# Side-chain swaps in a nanobody against an acyl carrier protein

The target is an acyl carrier protein from Actinomycetes.

Target sequence: MPAADPSLSTRLRGMSAGERERLLLDVVTECTSSVLGYHDPAELEPDLTFPEAGVDSLTATEIRGRIAARIGVPVPRARFDAGTTLAEAAVILAALVAEAHEASDV

Starting nanobody (VHH), numbered sequentially along the chain: QVQLQESGGGLVQPGGSLRLSCAASGSVSGLGWVGWYRQPPGKQREWVATIGVLGTITYADSVKGRFAISRDNAKNTVYLQMNDLKPEDTAVYYCNARYFLERSWGQGTQVTVSS

Folding the sequences together gives this model.
């Protein structure tokens, strides 16, 4: 059987800050579209807030859980609010990844 | 800036197969999600299939079971295997990827399914 793919967290550690934000926007978009049942993820524009995309408290919890599992970093509810856009979420996630890297180096 | 180039189109008989490629180049270290779209003659561009950075795959109903999307991250390339082709699959096929807040399109590759 083929080995499991390397975790996304390993890829993120090897990227520049700007590339990390770009990839994490794609991760947010994919997880959100999957949970909400969008056919084409391109329908989720980066400037939408999560409520505008159709996310509620139950789906938000599912989306954060999927993201956390894939990036290998906790995604605390407190870092997000109803005004957060998908693009802003990517910035927040990039910061969480960077914080996790800094904690490991200490 | 990502630059995309489609290839693999051509003329094929109904029931035939083609494999399209979407190769990325430029200032990207790797693709995120990539979508295939098509524009039939005289019609609007329509979505066909998407493969995400996490491996989620979705298809338009009209192509489910006949088309298969895949990716090779080492080559920054996404493929669309098209089987059991029908005349209504005739279109210019485009790939599209998001690079940060902008979307990038390829030039397109013509697929013609005709007797």
């Amino acid at each position: 059987m083929p080995a499991a793919d390397p975790s996304l967290s390993t890829r993120l550690r090897g990227m520049s800050a700007g590339e990390r934000e770009r990839l994490l926007l794609d991760v947010v978009t994919e997880c959100t579209s999957s949970v909400l049942g969008y056919h084409d993820p391109a329908e989720l524009e980066p400037d939408l807030t999560f409520p505008e995309a159709g996310v509620d408290s139950l789906t938000a919890t599912e989306i954060r859980g999927r993201i956390a599992a894939r990036i290998g970093v906790p995604v605390p509810r407190a870092r997000f609010d109803a005004g957060t856009t998908l693009a802003e979420a990517a910035v927040i996630l990039a910061a969480l990844v960077a914080e996790a890297h800094e904690a490991s180096d200490v | 800036q990502v630059q995309l180039q489609e290839s693999g189109g051509g003329l094929v008989q109904p029931g035939g197969s083609l494999r399209l490629s979407c190769a990325a180049s430029g200032s990207v270290s790797g693709l995120g999600w990539v979508g295939w779209y098509r524009q039939p003659p005289g019609k609007q561009r329509e979505w066909v299939a998407t493969i995400g950075v996490l491996g989620t795959i979705t298809y338009a109903d009209s192509v489910k079971g006949r088309f298969a999307i895949s990716r090779d991250n080492a080559k920054n390339t996404v493929y669309l295997q098209m089987n059991d082709l029908k005349p209504e699959d005739t279109a210019v096929y485009y790939c599209n990827a998001r690079y940060f807040l902008e979307r990038s399109w390829g030039q397109g590759t013509q697929v013609t399914v005709s007797s």

All structures and effects on binding here are computed, and none has been checked by experiment.

## CDR2 and its neighbouring loops

Step 1 makes p.Leu54Ser in the binder's CDR2, and computed binding goes down sharply. Leu54 lies against target Val27, Glu30 and Arg70, with backbone hydrogen bonds to the latter two. The serine variant cannot be placed reliably. Serine has the same backbone groups, so the likely loss is the nonpolar bulk that covers the valine and the carbon stems of the charged residues. The starting design remains the baseline.

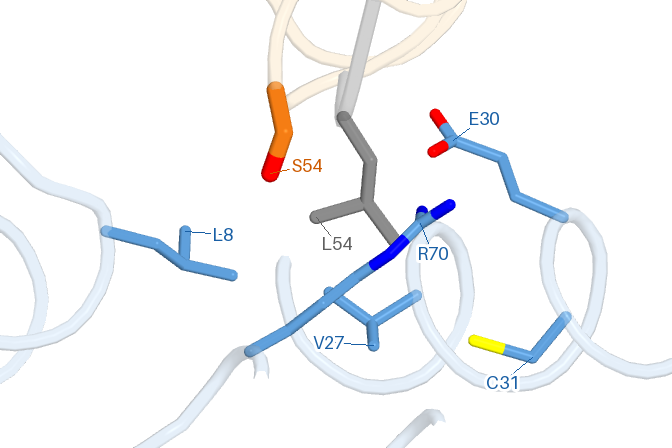
The p.Leu54Ser swap, with the old side chain gray, the new one orange, and target residues including Val27, Glu30 and Arg70 blue. Each close-up shows one of several predicted models, with close polar atoms joined by dashes; some don't hold up in repeat predictions, and the text doesn't count them.

Step 2 pairs p.Leu31Phe in CDR1 with p.Tyr99Gln in CDR3 and scores about level with the baseline. Binder Tyr99 rests on target Arg22, whereas Gln99 finds no lasting partner, and position 31 stays peripheral. Binder Gly30 loses its backbone hydrogen bond to that arginine, but binder Arg98 bonds to the backbone of target Leu44 and binder Phe100 meets target Leu25. Gains and losses may cancel, and neither swap is kept.

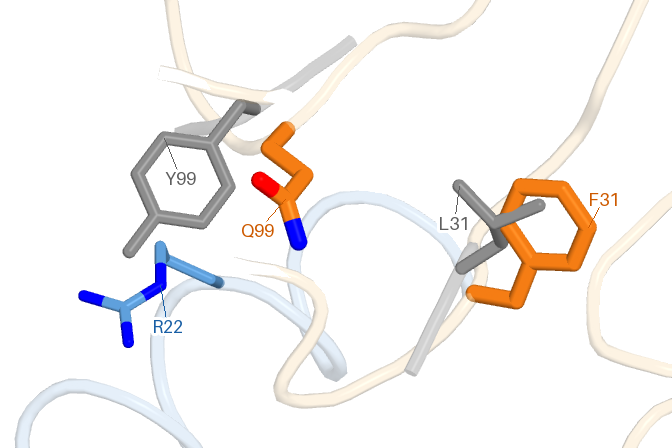
The p.Leu31Phe and p.Tyr99Gln swaps, shown with target Arg22.

Step 3 tests p.Leu31Phe alone, which is predicted to be harmless but no improvement. Leu31 only grazes target Arg11 and Arg22, and the phenylalanine makes no consistent contact. A salt bridge appears between binder Arg98 and target Asp26 without shifting the result. Position 31 seems to contribute little with either side chain, and leucine stays.

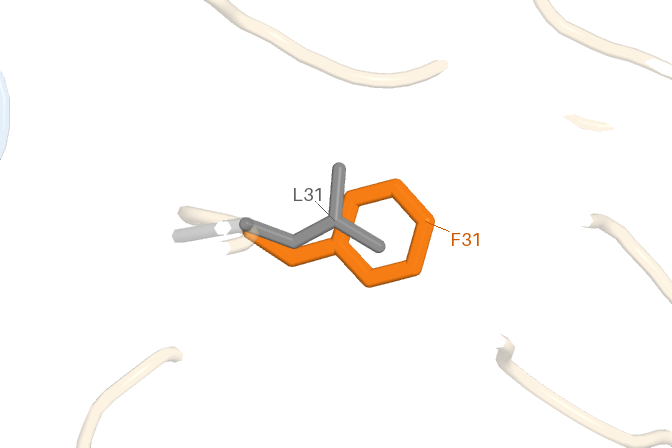
The p.Leu31Phe swap, with no target residue near enough to draw.

Step 4 introduces p.Thr56Asn in CDR2, and computed binding is essentially unchanged. Both residues sit against target Glu30 and hydrogen-bond to it through backbone and side chain. One small polar donor apparently substitutes for another here. The baseline keeps Thr56.

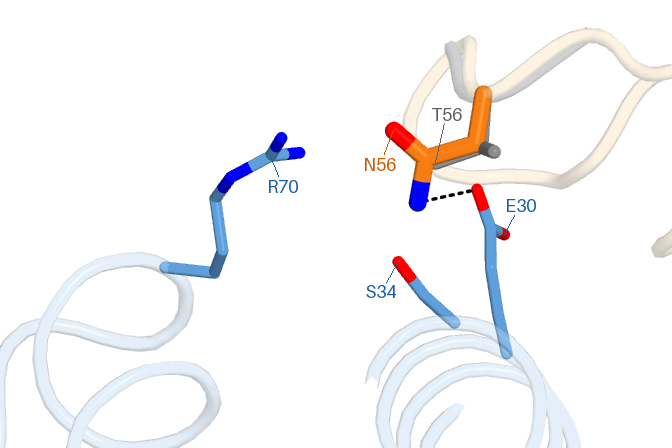
The p.Thr56Asn swap beside target Glu30, Ser34 and Arg70.

Step 5 combines p.Gly32Phe in CDR1 with p.Leu54Tyr in CDR2 and scores far below the baseline. Binder Gly32 lies just within reach of target Arg22, Leu23 and Asp26, while binder Leu54 fits against target Val27, Glu30 and Arg70. With both rings added, no dependable binding arrangement emerges. Either could crowd the target helix, but their effects cannot be separated, and both are dropped.

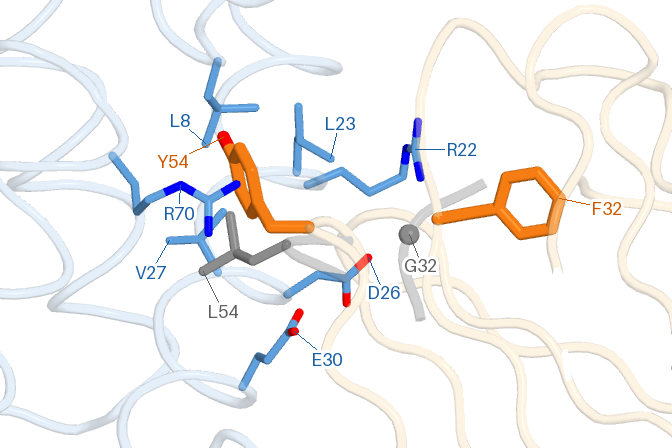
The p.Gly32Phe and p.Leu54Tyr swaps overlaid on the baseline pose, near target Arg22, Asp26, Val27, Glu30 and Arg70.

In step 6, the adjacent CDR2 swaps p.Val53Ile and p.Leu54Tyr are together predicted to be very harmful. Binder Val53 normally nestles against target Leu23, Asp26 and Val27, next to the patch covered by binder Leu54. Enlarging both leaves the nanobody's placement uncertain, so neither is retained. Tyr54 is a suspect because it also appears in step 5, although it is never tested alone.

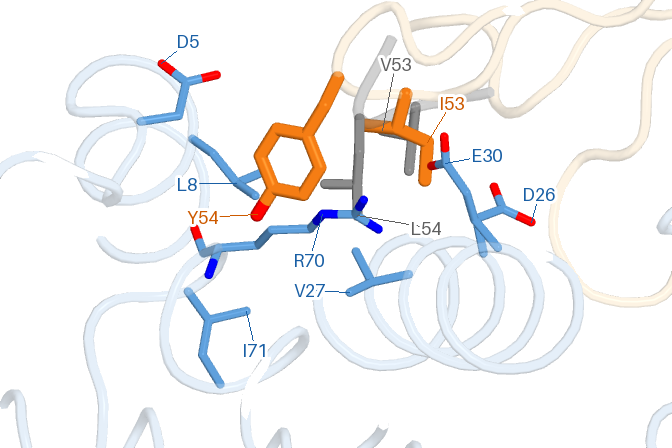
The p.Val53Ile and p.Leu54Tyr swaps among target Leu8, Asp26, Val27, Glu30 and Arg70.

## CDR3 and CDR2 along the target's Glu30 helix

Step 7 places p.Arg98Trp in CDR3, and computed binding goes down. Despite its charge, the baseline's Arg98 serves as a packing residue against target Leu25 and Pro46. The tryptophan variant yields no trustworthy model of the complex. A rigid indole may fit poorly where a flexible chain can bend between helix and loop. Arg98 stays.

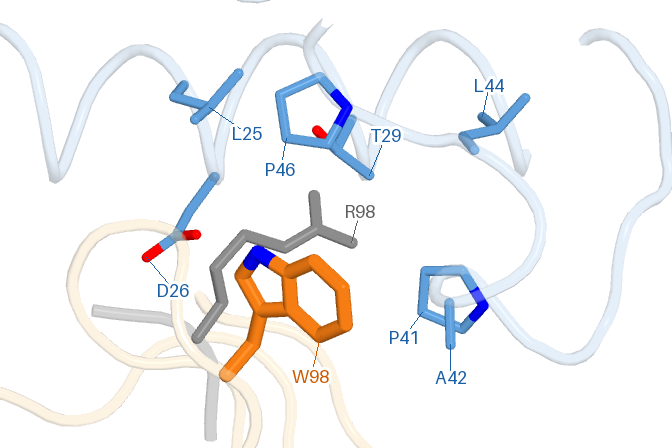
The p.Arg98Trp swap near target Leu25, Asp26, Leu44 and Pro46.

Step 8, p.Gly52His in CDR2, scores far below the baseline. Gly52 makes only glancing contact with target Glu30, and the histidine variant has no well-defined position on the target. The contacts do not explain this large loss, and the swap is set aside.

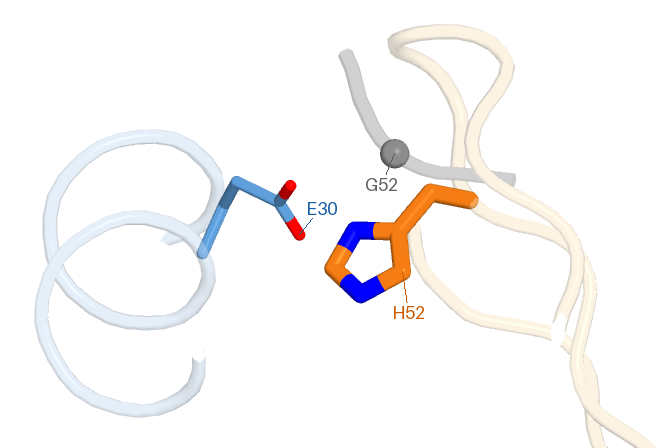
The p.Gly52His swap next to target Glu30.

Step 9 joins p.Gly52Tyr in CDR2 with p.Tyr99Asp in CDR3, and computed binding goes up. Where glycine offers almost nothing, Tyr52 lies against target Glu30, Ser33 and Pro41 and hydrogen-bonds to Ser33. Its ring and distal hydroxyl may complete a fit that the shorter histidine cannot.

Asp99 gives up the tyrosine's packing against target Arg22 and has no stable partner in this model. Also lost are the backbone hydrogen bond from binder Gly30 to target Arg22 and the contacts of binder Trp33 with target Asp26 and binder Val53 with target Leu23. The new contacts point to Tyr52, but this step alone cannot divide the credit. Both swaps enter the baseline.

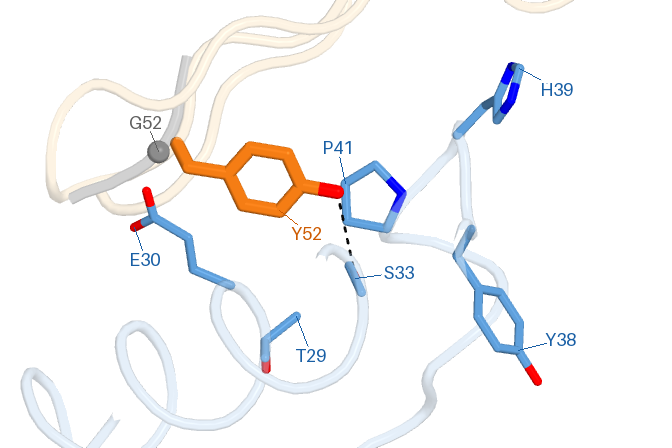
The p.Gly52Tyr swap among target Thr29, Glu30, Ser33 and Pro41.

## CDR2 around target Ser33 and Ser34

Step 10 makes p.Thr56Leu in CDR2, which is predicted to be helpful. Leucine gives up threonine's side-chain hydrogen bond to target Glu30, but keeps the backbone bond and the packing, and extends to target Ser34. Binder Gly55 regains a backbone hydrogen bond to target Glu30, and binder Arg98 forms a salt bridge with target Glu45. Covering the next helical turn appears to be worth more than the lost polar bond. Leu56 is carried forward.

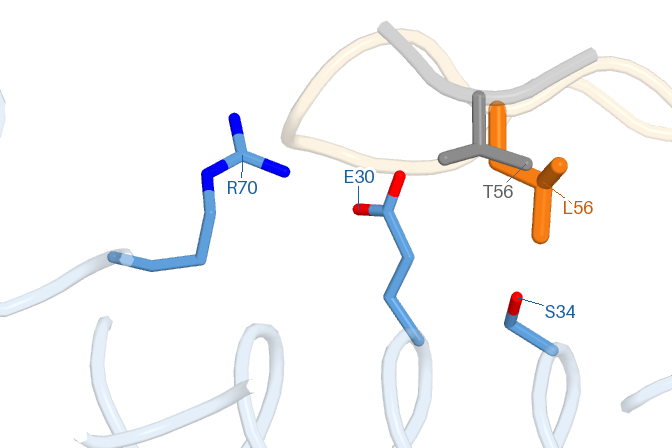
The p.Thr56Leu swap with target Glu30, Ser34 and Arg70.

With p.Leu56Asn in step 11, computed binding goes down steeply. Asn56 keeps the packing and backbone bond at target Glu30 but no longer reaches Ser34. The binder also loses the Gly55 backbone bond, along with salt bridges from Arg98 to target Glu45 and from Asp99 to target Arg22, a pairing the current baseline has acquired.

Asparagine matches threonine in step 4, but here it replaces the more favorable leucine in a changed background, and it lacks its earlier side-chain hydrogen bond. It seems to surrender packing without polar compensation. Leu56 remains.

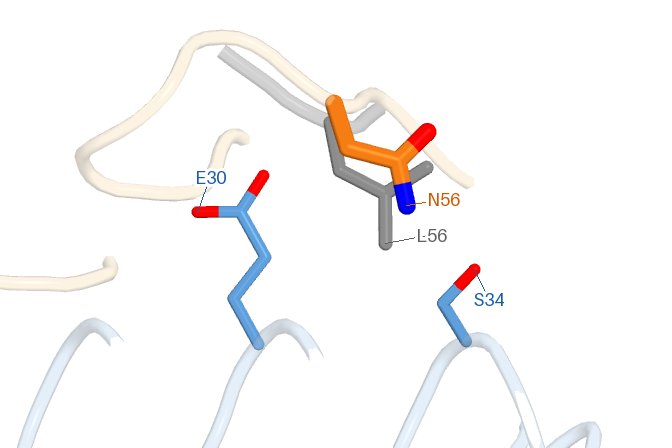
The p.Leu56Asn swap beside target Glu30 and Ser34.

Step 12 tries p.Tyr52Leu in CDR2 and scores far below the baseline. Leucine still touches target Glu30 but loses Ser33 and Pro41. Nearby, binder Leu54 slips off target Val27, and binder Gly55 and Leu56 lose their backbone bonds to target Glu30. A new backbone hydrogen bond between binder Trp33 and target Asp26 does not compensate. Hydrophobicity alone appears insufficient at position 52, so tyrosine stays.

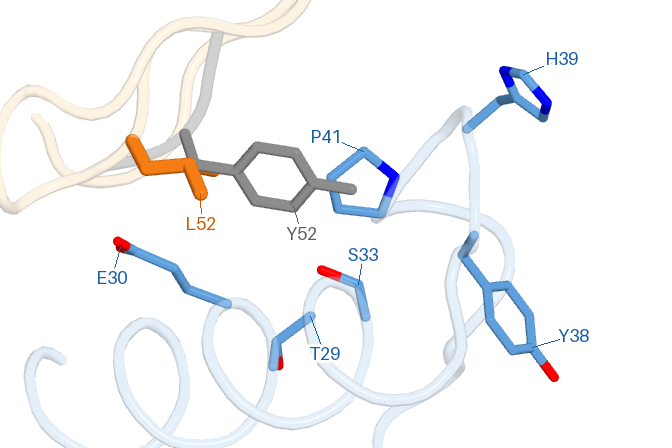
The p.Tyr52Leu swap facing target Glu30, Ser33 and Pro41.

## CDR1 and CDR2 near target Pro41

Step 13 combines p.Trp33Asn in CDR1 with p.Leu54Arg in CDR2, a pair predicted to be severely harmful. In the baseline, Trp33 covers target Pro41 and Ala42, while binder Leu54 contacts target Leu8, Val27, Glu30 and Arg70. The variant settles into no convincing orientation. Losing the indole's broad surface could be responsible, as could putting a positive charge on a partly nonpolar patch beside target Arg70. Neither swap is isolated or kept.

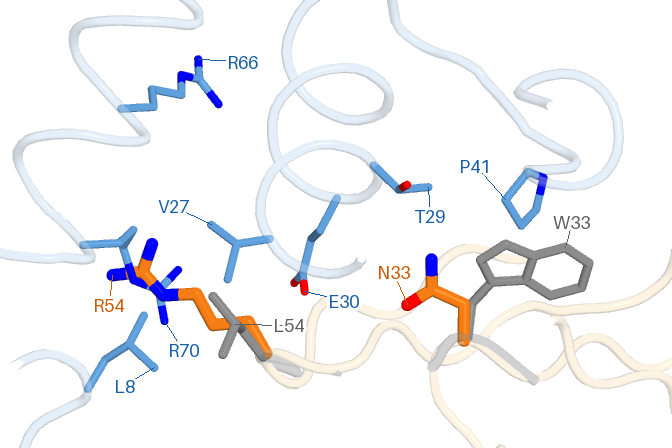
The p.Trp33Asn and p.Leu54Arg swaps overlaid on the baseline pose, with target Leu8, Val27, Glu30, Pro41 and Arg70.

Step 14 applies p.Tyr52Gly, restoring the starting residue, and computed binding goes down by a wide margin. Glycine merely brushes target Glu30, leaving Ser33 and Pro41 without the ring. Binder Leu54 loses target Leu8, binder Leu56 loses target Ser34, and the salt bridge from binder Arg98 to target Glu45 breaks, although binder Val53 picks up target Val27. Because Asp99 is still present, this isolates the value of Tyr52 in this baseline, where it probably also helps seat the rest of CDR2. Tyrosine is retained.

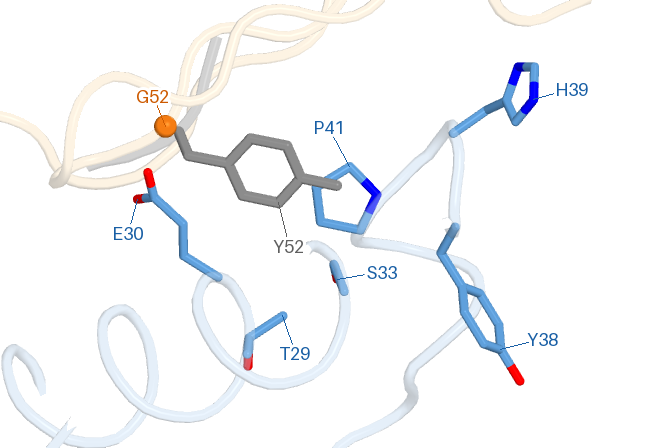
The p.Tyr52Gly swap near target Thr29, Glu30, Ser33 and Pro41.

Step 15 makes p.Trp33Ile together with p.Tyr52Gly and scores below the baseline. Ile33 keeps target Pro41 and trades Ala42 for Asp26 and Thr29. Gly52 again offers little, and the contacts with target Leu8 and Ser34 again disappear. Hydrogen bonds form from the backbone of binder Leu54 to target Arg70 and from binder Arg98 to the backbone of target Leu44, and binder Phe100 reaches target Glu21.

The drop is milder than in step 14, suggesting that isoleucine partly offsets the missing tyrosine. Its effect alongside Tyr52 is untested, and the baseline is unchanged.

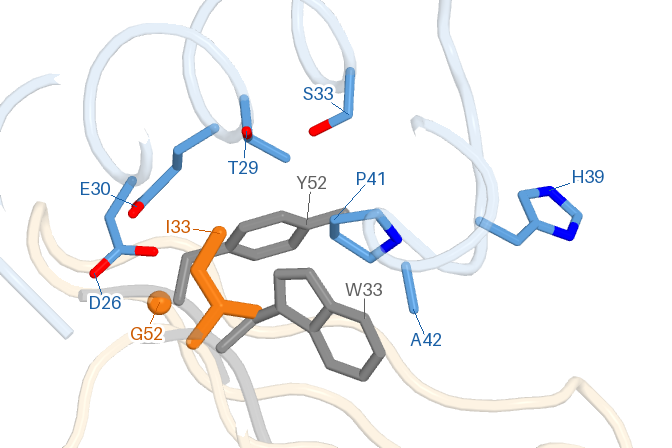
The p.Trp33Ile and p.Tyr52Gly swaps with target Asp26, Thr29, Glu30, Ser33, Pro41 and Ala42.

## CDR3 beside target Ala42 and Glu45

Step 16 introduces p.Arg103Met in CDR3 and scores above the baseline. Arg103 forms a salt bridge with Glu45 in a target loop, whereas methionine rests against target Ala42. An exposed ion pair competes with water and may be worth less than a snug nonpolar contact. Binder Phe100 also gains target Glu21, though that contact accompanies losses in steps 11 and 15 and is no guarantee of improvement. Met103 is kept.

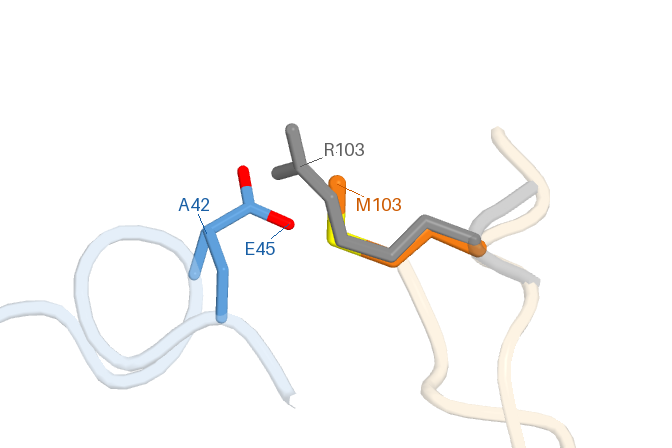
The p.Arg103Met swap beside target Ala42 and Glu45.

## The whole interface

The best design is the one from step 16, carrying p.Gly52Tyr, p.Thr56Leu, p.Tyr99Asp and p.Arg103Met. Its computed binding is far above that of the starting nanobody, and its interface is modelled with confidence.

Its sequence: QVQLQESGGGLVQPGGSLRLSCAASGSVSGLGWVGWYRQPPGKQREWVATIYVLGLITYADSVKGRFAISRDNAKNTVYLQMNDLKPEDTAVYYCNARDFLEMSWGQGTQVTVSS

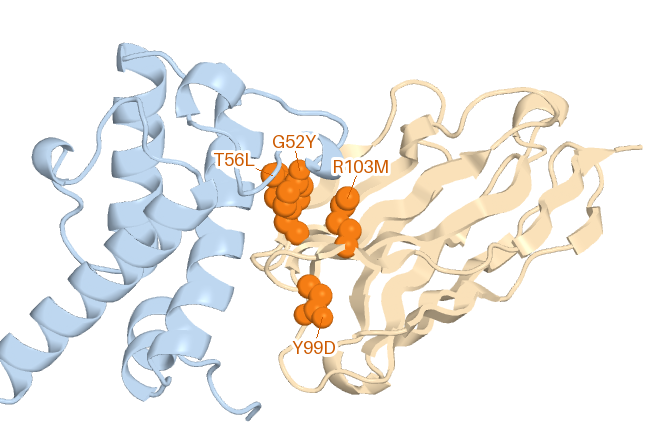
The whole final complex, with the target pale blue, the binder pale orange, and side chains that differ from the start as orange spheres.

The predictions favor a CDR2 fitted closely around target Glu30, held by backbone hydrogen bonds from binder positions 54 to 56. At binder position 52 they favor tyrosine, which spans target Glu30, Ser33 and Pro41 and hydrogen-bonds to the serine. Leucine suits position 54, against target Leu8, Val27 and Arg70, and also position 56, where it reaches target Ser34.

Beside this core, binder Trp33, Tyr37, Trp47 and Thr50 cover target His39 to Ala42 with a largely aromatic surface, although only position 33 is varied. In CDR3, the predictions favor flexible arginine over tryptophan at 98, against target Pro46, and nonpolar methionine over arginine at 103, against target Ala42. Binder Phe100 covers target Glu21, Arg22 and Leu25, and binder Asp99 pairs with target Arg22, though its separate benefit is unknown.

In the binder, the predictions argue against glycine, histidine or leucine at 52, serine at 54, and exchanging Leu56 for asparagine. Tyrosine or arginine at 54, phenylalanine at 32, asparagine at 33 and isoleucine at 53 also deserve caution, with evidence only from paired swaps. Although this face of the target is rich in acidic residues, the modelled gains come mainly with well-fitted, uncharged side chains that extend the packing while preserving the backbone bonds to target Glu30.